How can a small protein grip a surface on which charged and nonpolar groups lie side by side? The target, a DUF3224 domain-containing protein from Streptomyces, presents strands bearing arginines, small hydroxyl side chains and hydrophobic residues, and a binder must repay the cost of stripping water from whichever polar groups it covers.

The target sequence is: MNWSITRAAGVVALSLTASVLAATPGSAADSQILSHYYDPGTEIVPSTDIVCAPGGTAIHGSATFGTQPGDVWQGTTTYDYCLYPESTPGQYRYVGTETLTGSAEGCGSGSFTWIGRGSTAGGGTWRIVRRSGTGDLADARGSGTNTATTSPTLENYGHFRGVFAC

The starting minibinder, of 66 residues, is: SIYKVVLEELLRFNTKKDAFDLVDDFMDKYEEEYGKDYDRTKLELRLKEDENGIWLLYIRIDQEIN

Initially, the binder's first helix lays Phe20 and Val23 against target Val163, while its Asp21, Asp24 and Asp28 pair with target arginines. The following loop and second strand extend the interface. All structures and effects here are computed rather than measured, with each effect drawn from a comparison of predicted interfaces. Each mutant is built from and judged against the incumbent, the best design so far.

The first mutant, p.Phe26Lys with p.Tyr30Met, is predicted to be strongly deleterious. In the incumbent, these two helix rings rest on target Leu16 and Thr125, respectively. Without them the binder cannot be placed reliably, suggesting that one or both provide useful packing.

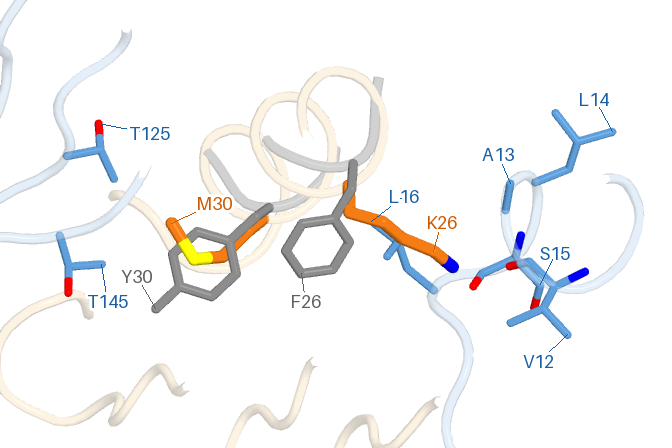
Replacements p.Phe26Lys and p.Tyr30Met are shown near target Leu16 and Thr125, with old side chains gray, new ones orange and target residues blue. The close-ups each come from a single predicted structure, whose polar contacts are dashed; the text goes by what most predictions agree on, which may be fewer bonds.

Combining p.Leu7Ile and p.Leu45Thr is expected to give a much weaker binder. Both strand positions only graze the target before and after, but the binder shifts and its Glu31 stops packing on target Thr125. Threonine, smaller and more polar than leucine, may be a poorer neighbor for target Val163.

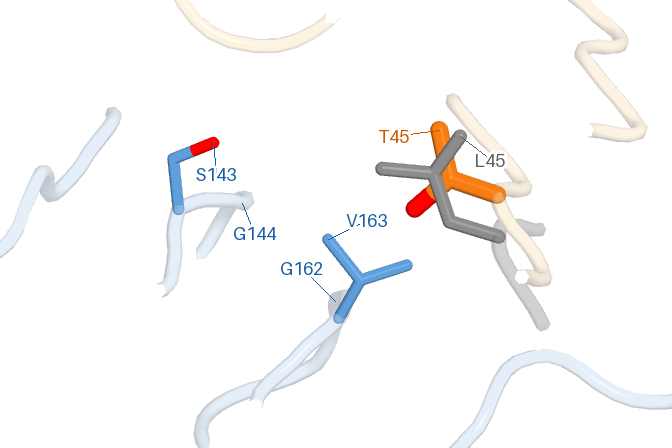
Replacement p.Leu45Thr is shown beside target Ser143, Gly144, Gly162 and Val163.

The pair p.Glu44Gln and p.Leu45Ile is predicted to be deleterious. The new isoleucine packs against target Val163, but binder position 44 leaves target Ser31, and binder Arg46 loses its hydrogen bond to the target Asp30 backbone. Losses along the second strand apparently outweigh the gain.

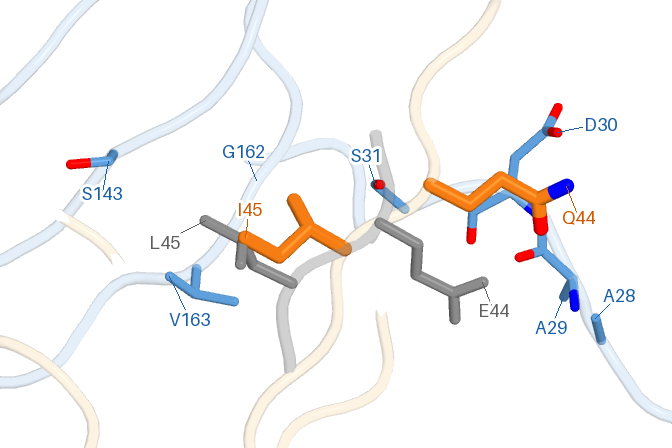
Replacements p.Glu44Gln and p.Leu45Ile appear with target Asp30, Ser31 and Val163.

A mutant carrying p.Phe20Tyr, p.Tyr38Phe and p.Glu44Lys is expected to be a far weaker binder. The original residues contact, respectively, the target patch around Val163 and Phe164, the region around target Arg117, and target Ser31. No dependable arrangement emerges afterward. Burying a new hydroxyl at binder position 20 could be costly, although the three effects cannot be separated.

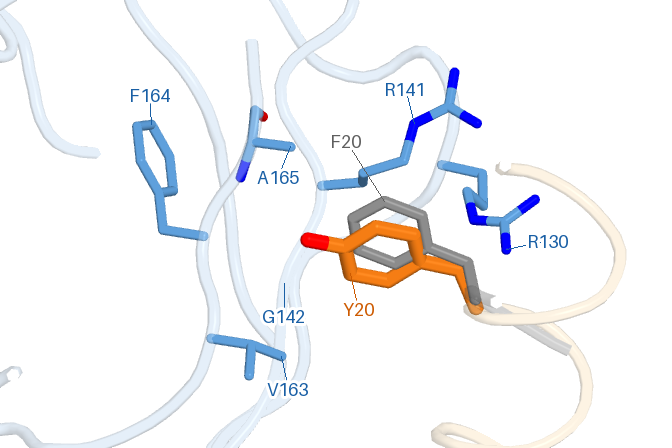
Replacement p.Phe20Tyr faces target Arg141, Val163, Phe164 and Ala165.

Together, p.Leu7Phe, p.Asp28Ser and p.Tyr38Leu are predicted to be strongly deleterious. Binder Leu7 has only marginal contact, but serine cannot reproduce the salt bridge from binder Asp28 to target Arg127, and leucine lacks the flat ring that binder Tyr38 lays against target Arg117 and Gly118. Either loss might explain why the modelled complex becomes uncertain.

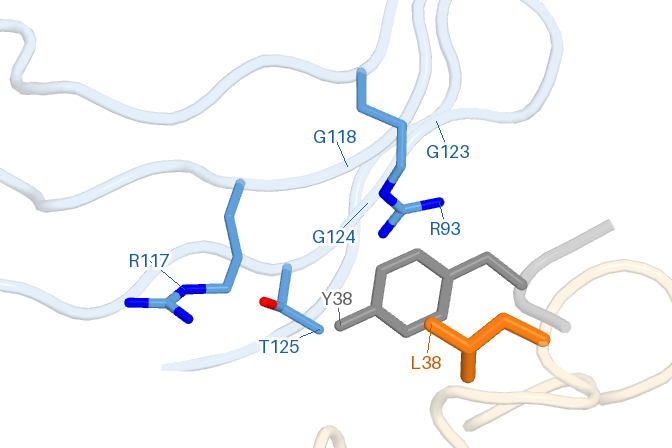
Replacement p.Tyr38Leu is drawn with target Arg93, Arg117, Gly118 and Thr125.

With p.Arg12Val, p.Lys29Leu and p.Arg46Leu, a weaker binder is expected. Binder position 12 stays out of contact, and binder Leu29 finds target Val11. Binder position 46 trades its hydrogen bond to the target Asp30 backbone for packing on target Ile50 and Gly96. These new nonpolar contacts belong to a different binding arrangement, so they do not simply add to the old interface.

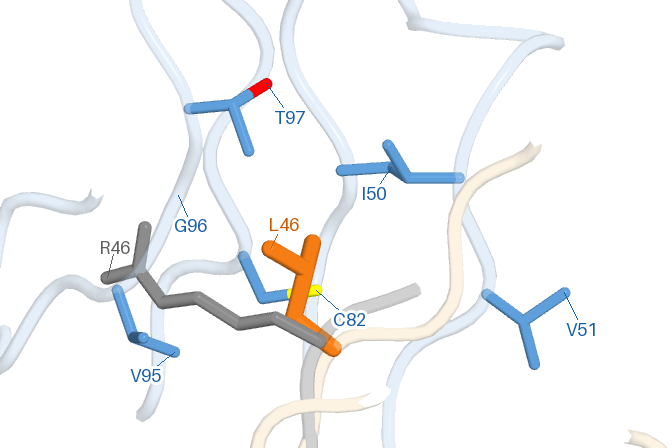
Replacement p.Arg46Leu is shown with target Ile50, Val95 and Gly96.

The combination of p.Phe20Met, p.Glu32Ala and p.Glu33Lys is predicted to be beneficial. Flexible methionine keeps most of the ring's packing partners, and its backbone hydrogen-bonds to target Arg141. As the binder shifts, its Lys16 reaches the target Phe164 backbone and its Met27 meets target Arg127, while its Asp21 and Tyr30 release target Arg130 and Thr125, respectively. Binder positions 32 and 33 make no lasting contact, yet their altered charge may contribute, so methionine cannot take sole credit. All three replacements enter the incumbent.

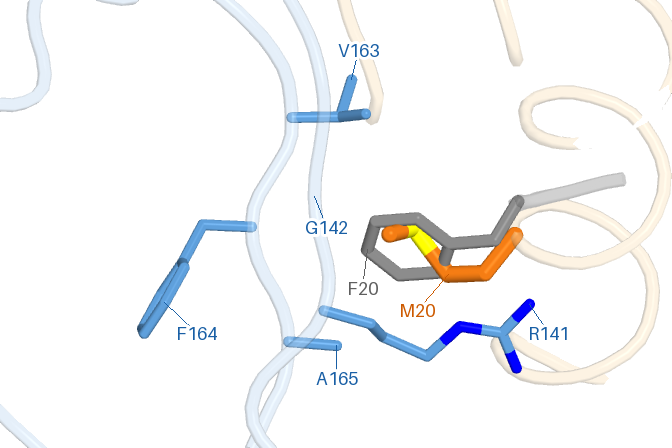
Replacement p.Phe20Met lies beside target Arg141, Val163, Phe164 and Ala165.

Adding p.Leu11His and p.Leu45Ser is predicted to be strongly deleterious. In the new incumbent, these strand leucines lean on target Val12 and Ser143, respectively. Their polar successors leave no trustworthy placement, perhaps because they weaken interface packing or the binder's own core.

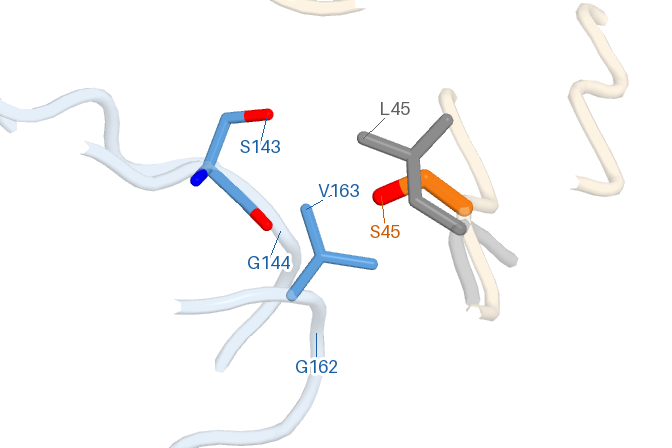
Replacement p.Leu45Ser appears near target Ser143, Gly144 and Val163.

From p.Asp21Ser, p.Val23Glu and p.Leu45Ile, a much weaker binder is expected. The first removes a salt bridge to target Arg141, the second puts a charge where valine meets target Val163, and the third reshapes a side chain touching target Ser143. The new geometry is unresolved, but a carboxylate plausibly suits the nonpolar Val163 surface poorly, even with arginines nearby.

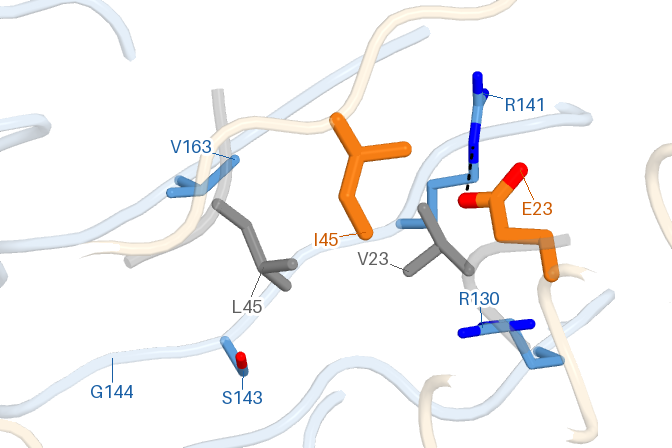
Replacements p.Val23Glu and p.Leu45Ile are drawn with target Arg141, Ser143 and Val163.

The mutant with p.Leu10His, p.Glu31Gln and p.Leu47Ser is predicted to be highly deleterious. Beforehand, the binder's Leu10 has no stable target partner, its Glu31 brushes target Thr125 and Arg127, and its Leu47 covers target Val163. Losing that hydrophobic cover is one possible reason why no convincing complex is modelled.

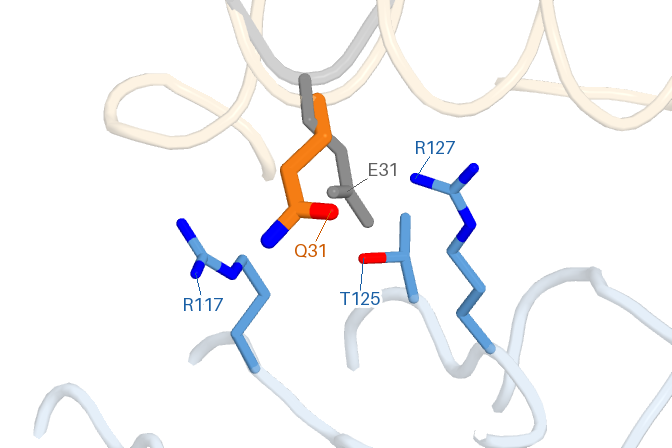
Replacement p.Glu31Gln is shown with target Arg117, Thr125 and Arg127.

Introducing p.Glu9Lys and p.Tyr38Glu is expected to yield a stronger binder. Binder position 9 has no persistent contact in either form. In the loop, a tyrosine resting on target Gly118 gives way to a glutamate that forms a salt bridge with target Arg93 and packs against target Arg117. Charge complementarity is the likely explanation, though it is not isolated. Both replacements are carried forward.

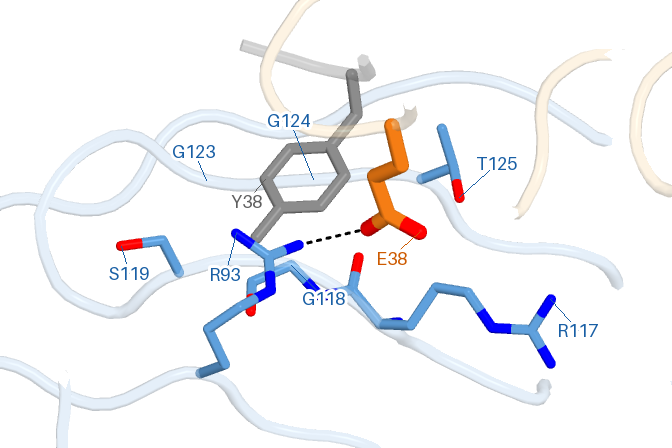
Replacement p.Tyr38Glu sits among target Arg93, Arg117 and Gly118.

The set p.Leu22Tyr, p.Asp37Ile and p.Glu49Lys is predicted to be strongly deleterious. None of the original residues steadily engages the target, and of the new ones only isoleucine even grazes it. The binder moves, however: its Glu38 loses target Arg93 and its Arg46 approaches the like-charged target Arg161. A new salt bridge from binder Lys48 to target Asp30 seemingly fails to compensate.

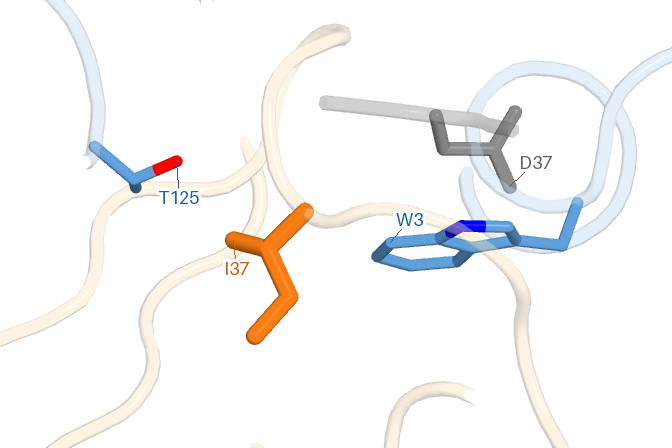
Replacement p.Asp37Ile appears with target Trp3 and Thr125.

Pairing p.Asn14Lys with p.Arg40Lys is predicted to be neutral. Neither loop position holds the target before or after. Binder Glu38 gains a hydrogen bond to target Thr125 without evident benefit, and the incumbent stands.

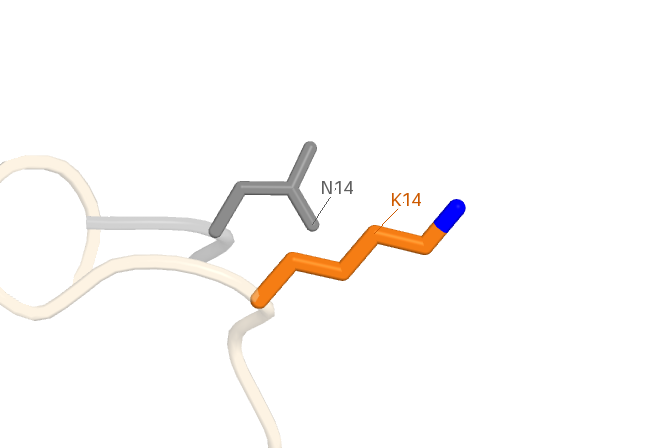
Replacement p.Asn14Lys is shown with no target residue close enough to draw.

Bringing together p.Lys9Tyr, p.Met20Val and p.Leu45Gln is expected to produce a far weaker binder. In the incumbent, Lys9 has no regular target partner, Met20 spans the target patch around Val163, and Leu45 rests on target Ser143. The mutant finds no reliable position; valine may be too short for that patch, or glutamine too polar for its site.

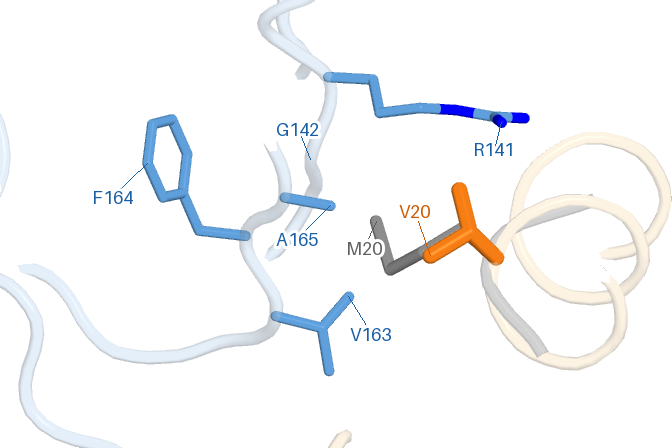
Replacement p.Met20Val is drawn with target Arg141, Val163, Phe164 and Ala165.

For p.Lys4Glu, p.Leu22Tyr and p.Glu64Gln, the predicted effect is neutral. All three positions remain without steady target contacts, and none of the replacements is kept. Tolerance of tyrosine here suggests that its earlier companions, p.Asp37Ile and p.Glu49Lys, are the likelier source of that mutant's decline.

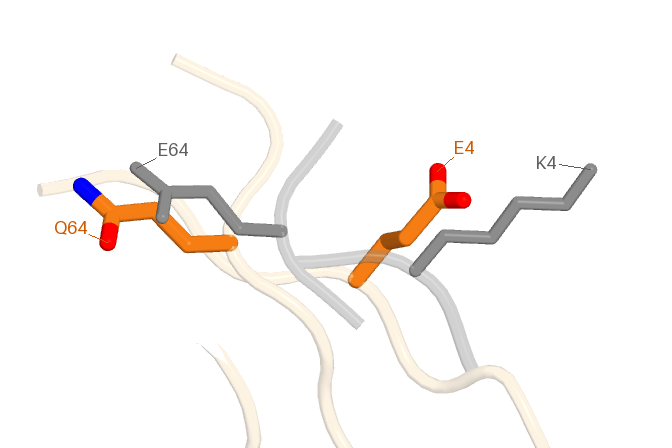
Replacements p.Lys4Glu and p.Glu64Gln appear with no target residue near enough to show.

The mutant bearing p.Lys9Glu, p.Met20Phe and p.Glu38Leu is predicted to be deleterious. Glutamate only skims target Thr6, phenylalanine covers its former patch without the backbone hydrogen bond to target Arg141, and leucine exchanges the salt bridge to target Arg93 for packing on target Gly124. Binder Lys16 also releases target Phe164. These losses apparently outweigh gains such as the restored pairing of binder Asp21 with target Arg130.

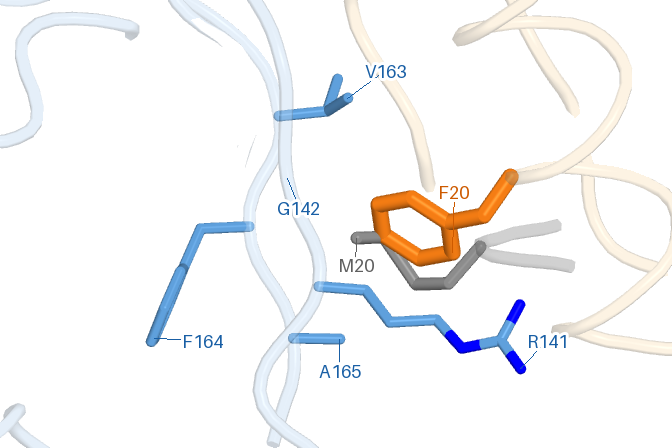
Replacement p.Met20Phe is shown beside target Arg141, Gly142, Val163, Phe164 and Ala165.

The best design overall carries p.Glu9Lys, p.Phe20Met, p.Glu32Ala, p.Glu33Lys and p.Tyr38Glu. It has a confidently modelled interface and is expected to be a far stronger binder than the starting design.

Its sequence is: SIYKVVLEKLLRFNTKKDAMDLVDDFMDKYEAKYGKDEDRTKLELRLKEDENGIWLLYIRIDQEIN

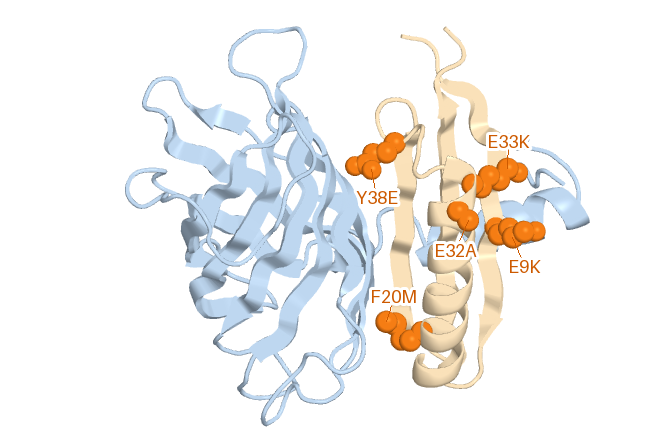
The final complex shows the target in pale blue and the binder in pale orange, with side chains that differ from the start as orange spheres.

For this target, the predictions favor nonpolar packing bordered by carboxylates. Binder Met20, Val23 and Leu47 cover target Val163, while binder Met27, Leu43 and Leu45 lie along target Ser143 and Thr145. Acidic binder residues meet the target's arginines: Asp21 and Asp24 pair with Arg141, Asp28 and Glu31 with Arg127, and Glu38 with Arg93. Binder Lys16 adds a hydrogen bond to the target Phe164 backbone. Because replacements always come in groups, individual contributions remain inferences. With that caution, the predictions disfavor removing those carboxylates, putting tyrosine or valine at binder position 20, making binder positions 23 or 47 polar, and replacing binder Leu45, even with isoleucine.